Target sequence: MNANEETYFTTWSAFDSGRHRSAFRLAARGAGTDNIPCCGLLGFFYDTGYGTRRDAAKALMWYKKEWRFAPRGGLCCNIASLLAAQGNARQAVYRWRLAVRRFQDGDAALELADFFTATPPAAARRNPPPHLVCRRLRPHHRSRARNSRTPVGTEPIKDNP

Starting binder: MSLFEEVKKNLEEVKKVEKELLEEGLEKKKKELEDLRKDMEEDYNFYKKTAKKKGFSKTLQKNFKENYEEFKEFAKKIIEEAKEELK

Co-folded model of the target and the binder:
């Protein structure tokens, strides 16, 4: 496991242990040194407010940085939600449709349907970056979630206390 | 013509279309196209800066190309809708 992957894993370990401010600082350090998975994680922390004050503009900036290096469906969904909240409905719909077509992202299809039925986007529904971004994983670090698509909290039912 | 030169040229052509849409009174379509263009300009500037400073890997080249193709497709749809509104 290379140093970038270890930093990403350590950041998630801190987050899972409830050390949200430490996780935020680790993600920020990684993002500052071009650890691309940490960019998406930093965007997620700004988007949700875990370990930091919520900041949608910074969230969007950091999500887009990961997108340029490593596009994935969850980024499309998170970017789309932020764009929709800014009133940029046209680009939000484009991003959700891209997630469905290019990445077969089922959450994107649900979010798009909610948007068209005038249901407010689930602001608490954000797609966390994958815990396990590296294919080489030590067995005891692997998630054992058997029927979960996203085993980490898919809903921030509580912000950082 | 390099991909960077092609993208830059296309972005300038899109600016001209935005001006034409505004002159035709299609302010909503002009805004939609402008927002899309500015997003692609951010990508263009990012990829150009990265290529200069760190080299331009095959993965980054592929991502830039794919982002540009998607931008072109979406811009085309906005322009087609604008043409329908002018009928």

The target is a SEL1-like repeat protein from Neisseria bacilliformis, possibly a single domain of it. Every structure here, and every rise, fall or lack of change in binding, is a computational estimate rather than a measurement.

The site is mostly helical and rich in positive charge. From the binder's second helix, E32 pairs with target R90, while D39, E42 and D43 reach target K64, R68 and R95. Binder F46 and Y47 rest against target R68. From the third helix, N63 hydrogen-bonds to the backbone of target R68 and F69, E66 and E70 pair with target R102, F74 lies against target R90 and Y94, and E81 pairs with target R90. All substitutions are in the binder.

## Trial 1: positions 54 and 70

With K54->R and E70->D, computed binding goes up. K54 has no stable partner, whereas arginine lies against target F69 and forms a salt bridge with target D34. The shorter D70 keeps the glutamate's contacts with target L98 and R102. The new bridge is a plausible cause, although neither substitution is tested alone. This variant becomes the current lead.

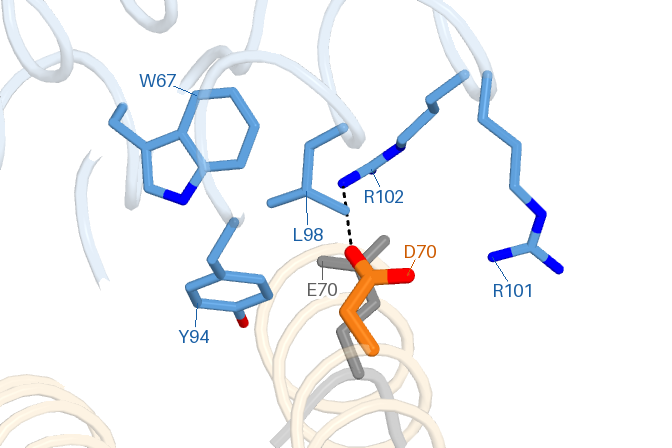
E70->D near target L98, R101 and R102, with the old side chain gray, the new one orange and target residues blue. Dashes in these pictures mark polar contacts in a single prediction; only those that persist from model to model count as bonds in the text.

## Trial 2: positions 70 and 77

D70->N together with K77->F sends computed binding down. Asparagine gives up the salt bridge to target R102, instead hydrogen-bonding to target R101 and touching Y94 as well as L98. F77 removes a positive charge near target R97 but only grazes that residue. Losing an acid among arginines may outweigh the relief. The current lead stays.

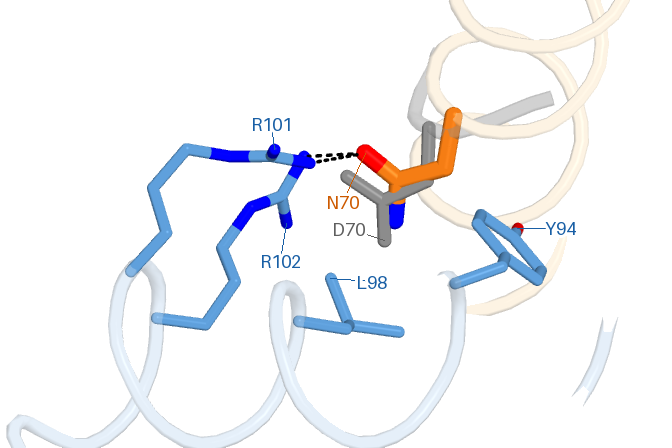
D70->N with target Y94, L98, R101 and R102.

## Trial 3: position 81

E81->Y is made alone, and computed binding goes down sharply. Tyrosine lies against target R90 but cannot replace the glutamate's salt bridge, which suggests that charge matters more than bulk here. Farther away, binder N63 loses its hydrogen bond to the backbone of target R68. E81 is retained.

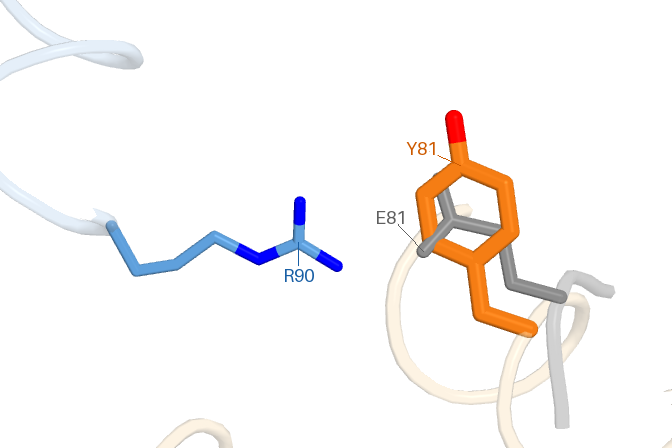
E81->Y beside target R90.

## Trial 4: positions 32, 70 and 81

Combining E32->P, D70->E and E81->Y takes computed binding far down. Both positions 32 and 81 lose their salt bridges to target R90: proline still touches it, while tyrosine finds no lasting partner. Proline may also distort the helix. E70 pairs with target R101 in place of R102. Since E81->Y is costly by itself, the other substitutions cannot be judged separately, and none is kept.

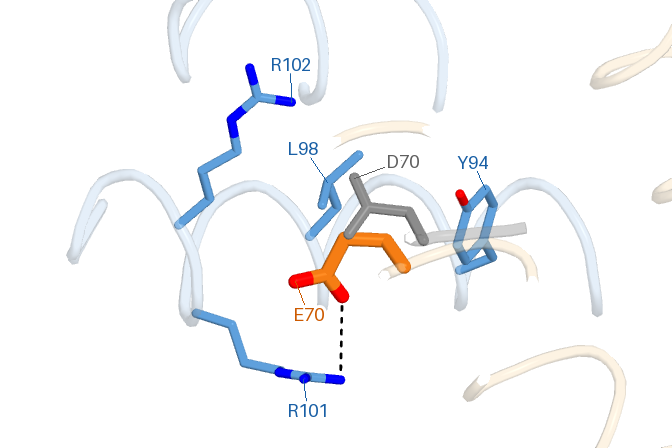
D70->E among target Y94, L98, R101 and R102.

## Trial 5: positions 39, 42 and 63

Computed binding goes down steeply with D39->P, E42->K and N63->D. No reliable placement of the binder emerges, so we can reason only from the old contacts. D39 pairs with target K64 and R95, E42 with target K64 and R68, and N63 bonds to target backbone. The variant puts proline in a helix, reverses a charge and removes an amide hydrogen-bond donor. Any of these could be responsible, and all are dropped.

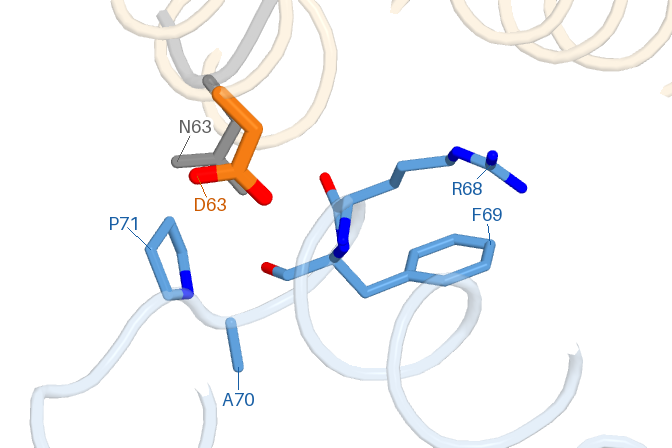
N63->D, overlaid on the earlier pose, near target R68, F69 and P71.

## Trial 6: positions 66 and 67

For E66->R with N67->K, computed binding again goes down by a large margin. In the current lead, E66 pairs with target R102 and N67 touches target W67. The variant has no dependable pose. Adding neighboring positive charges opposite a basic surface is a possible explanation, and the current lead is unchanged.

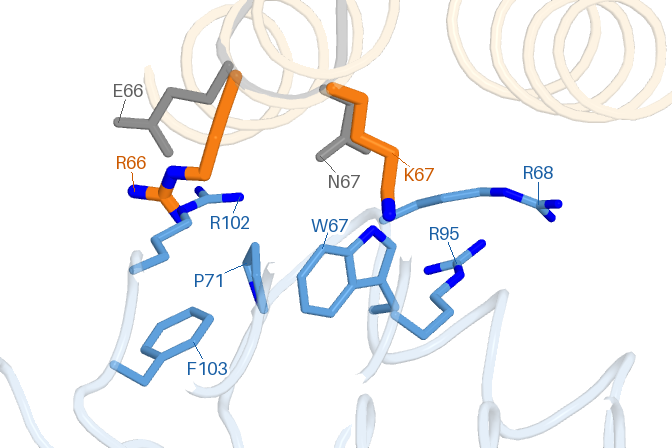
N67->K and E66->R, overlaid on the earlier pose, near target W67, R95 and R102.

## Trial 7: positions 10, 66 and 77

N10->G, E66->R and K77->E together make computed binding go up. Position 10, in the first helix, has no consistent target contact before or after. R66 lies against target R102, replacing a salt bridge with like charges. Position 77 does the reverse, turning a likely repulsion from target R97 into a salt bridge.

That bridge is the most natural explanation, though it is not isolated. R66 is evidently tolerated here, so the loss in trial 6 probably involves K67. All three substitutions enter the current lead.

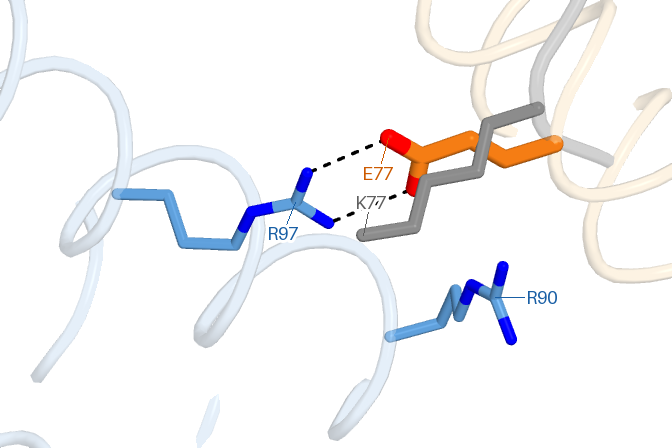
K77->E with target R90 and R97.

## Trial 8: positions 73 and 74

Under E73->G and F74->I, computed binding goes down. Glycine loses the glutamate's salt bridge to target R101 and may loosen the helix. Isoleucine keeps the phenylalanine's contact with target Y94 and adds R90 and Q91. Binder D70 gains a hydrogen bond to target Y94, but the bridges from binder D39 to target R95 and binder E42 to target K64 disappear. The new contacts apparently fail to offset the lost charge pairs, and the variant is set aside.

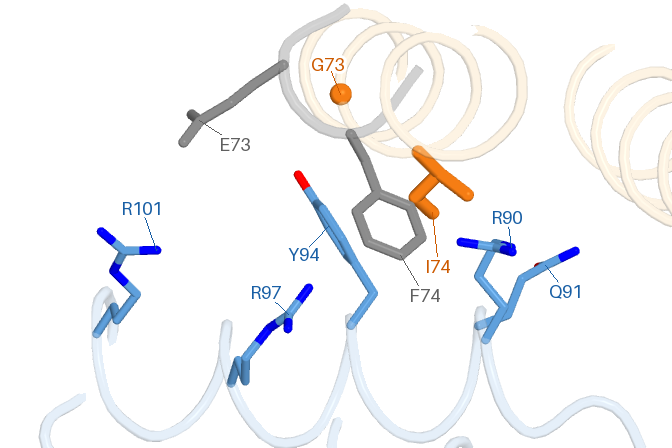
F74->I and E73->G near target R90, Q91, Y94 and R101.

## Trial 9: positions 42 and 66

E42->R and R66->E drive computed binding a long way down. E66 recovers its salt bridge with target R102, but R42 abandons the bridges to target K64 and R68 and sets a positive charge beside K64. Position 42 is the likelier cause, since earlier leads accommodate E66 and trial 5 also combines a basic residue at 42 with a large loss. Neither substitution is adopted.

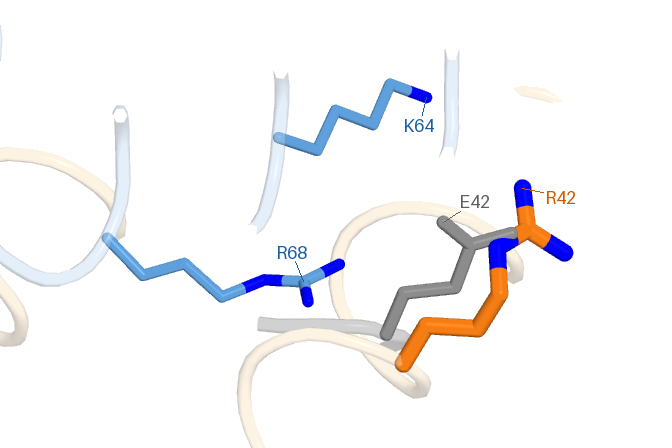
E42->R beside target K64 and R68.

## Trial 10: positions 35, 66 and 81

Computed binding goes down with D35->N, R66->D and E81->Q. N35 still touches target Q91 but loses the hydrogen bond to target N88. D66 hardly reaches target R102, and Q81 only brushes target R90, without the salt bridge. Like trial 3, this is consistent with a need for charge at 81, although the other substitutions may contribute. The current lead holds.

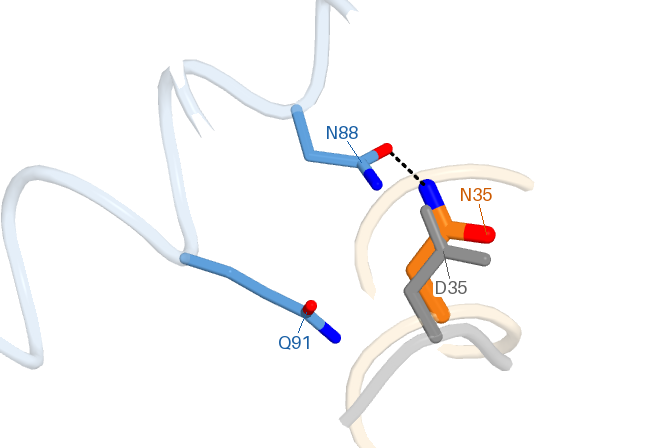
D35->N near target N88 and Q91.

## Trial 11: positions 36, 46 and 73

With L36->E, F46->Y and E73->Q, computed binding goes down. Where leucine simply touches target Q91, E36 adds a hydrogen bond to it, contact with target Y94 and a salt bridge to target R95. Y46 meets target K65, R68 and F69 just as phenylalanine does. However, Q73 loses the bridge to target R101, and binder E42 loses its bridge to target K64. Those losses may dominate, but the contacts give no clear verdict. Nothing is carried forward.

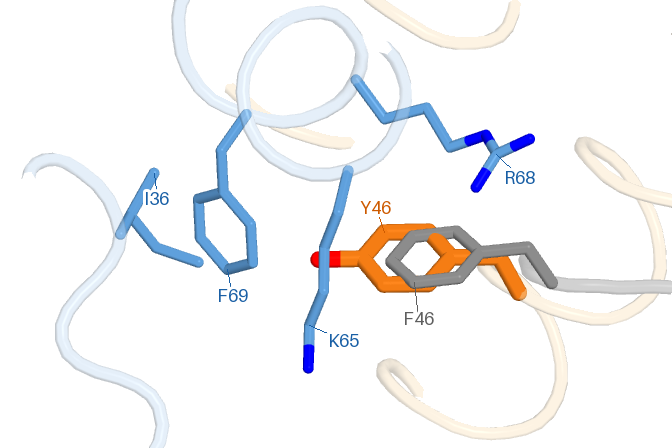
F46->Y against target K65, R68 and F69.

## Trial 12: positions 74 and 77

Pairing F74->W with E77->K moves computed binding down. Tryptophan spreads beyond target Y94 onto V93 and R97. Lysine gives up the bridge to target R97 and sits near the like charge of target R101. This fits the reading of trial 7 that an acid suits position 77, though the larger ring could also carry a cost. Both substitutions are discarded.

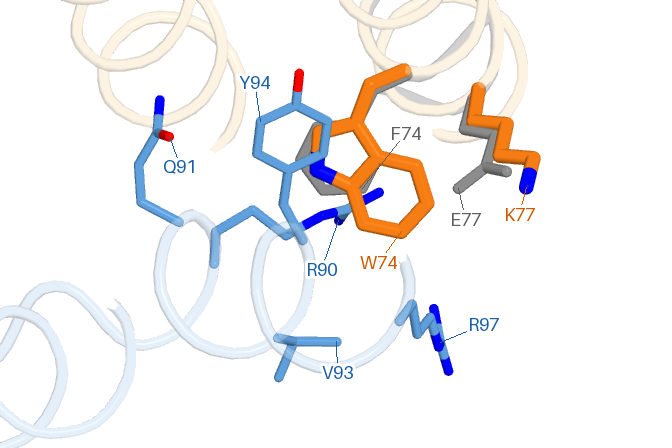
F74->W and E77->K near target V93, Y94 and R97.

## Trial 13: positions 59, 63 and 67

T59->L, N63->V and N67->W leave computed binding about level. The binder, however, adopts a different pose. L59, formerly a threonine grazing target F69, meets target A109, L110 and E155. V63 cannot make the asparagine's side-chain hydrogen bonds to target backbone and lies on target L112 and A113. Binder W67 rests on target R97, away from the asparagine's faint contacts with target W67 and R102. A similar outcome can thus hide a different interface. The current lead is kept.

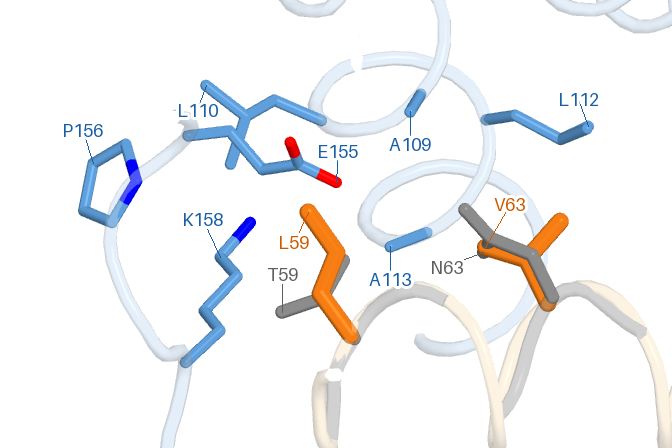
N63->V and T59->L, with the old binder overlaid on the new pose, near target A109, L110, L112, A113 and E155.

## Trial 14: positions 39 and 74

When D39->M joins F74->V, computed binding goes down heavily. No trustworthy pose is found. Methionine cannot make the aspartate's salt bridges to target K64 and R95, and valine offers less surface to target Y94. Trial 5 also loses its pose without D39, which suggests that this acid is an anchor, though neither trial isolates it. The current lead remains.

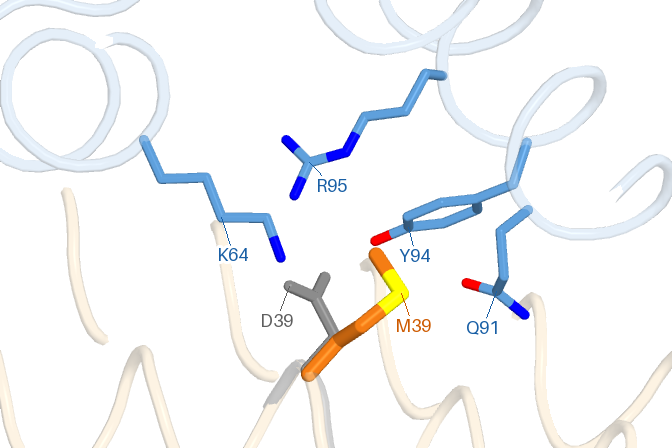
D39->M, overlaid on the earlier pose, near target K64 and R95.

## Trial 15: position 74

With F74->E alone, computed binding goes up. Glutamate preserves the contact with target Y94 and adds a salt bridge to target R90, while binder F71 gains a backbone hydrogen bond to target Y94. The position seems to benefit from combining packing with negative charge, which isoleucine, tryptophan and valine cannot do. This variant becomes the current lead.

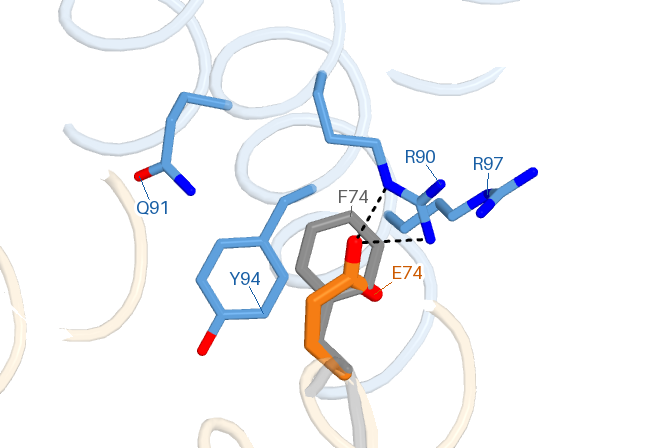
F74->E among target R90, Q91, Y94 and R97.

## Trial 16: position 78

After I78->W, computed binding is essentially unchanged. Both side chains lie against target R90. Binder E74 loses its bridge to that arginine, and binder D35 its hydrogen bond to target N88. The larger ring may compensate, or those contacts may be individually modest. I78 is retained.

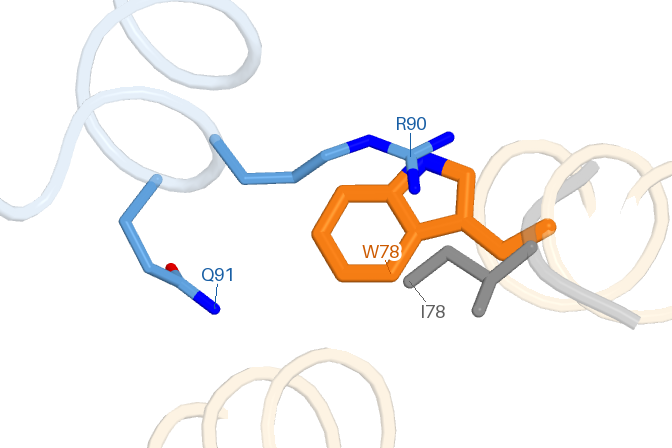
I78->W near target R90 and Q91.

## The resulting design

The best design overall comes from trial 15 and carries N10->G, K54->R, E66->R, E70->D, F74->E and K77->E. Its computed binding is far above that of the start, and its interface is predicted with confidence.

Final binder: MSLFEEVKKGLEEVKKVEKELLEEGLEKKKKELEDLRKDMEEDYNFYKKTAKKRGFSKTLQKNFKRNYEDFKEEAKEIIEEAKEELK

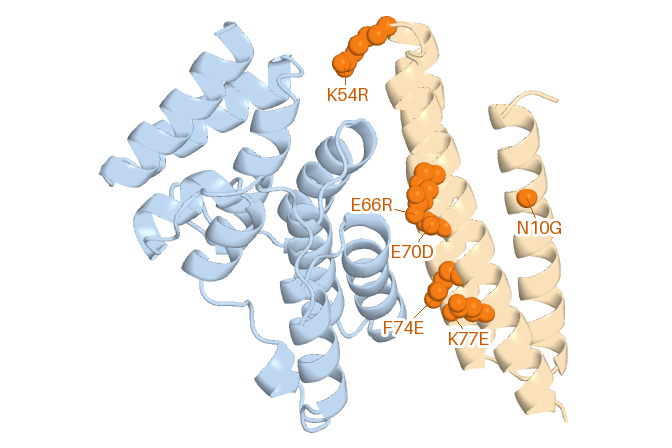
The whole final complex, with the target pale blue, the binder pale orange and side chains that differ from the start as orange spheres.

## What this target wants

The predictions favor acidic side chains facing the target's basic residues. The clearest evidence is for binder E74 and E81, both paired with target R90 and each tested by a single substitution. Combined substitutions support binder D39 and E42 against target K64, R68 and R95, binder D70 against target R101 and R102, and binder E77 against target R97. Keeping binder E32, D35 and E73 also looks prudent.

Around the target's R68 and F69, the modelled interface uses aromatic side chains at binder positions 46 and 47 and a hydrogen-bonding asparagine at 63. Positive charge has a plausible place at binder R54, opposite target D34, and is tolerated at 66.

The predictions argue against neutralizing the paired acids, placing basic residues at binder positions 42, 67 or 77, and putting proline in the contacting helices, though most of these changes are seen only in combination. Extra bulk at binder position 74 or 78 brings no predicted gain in the variants tried.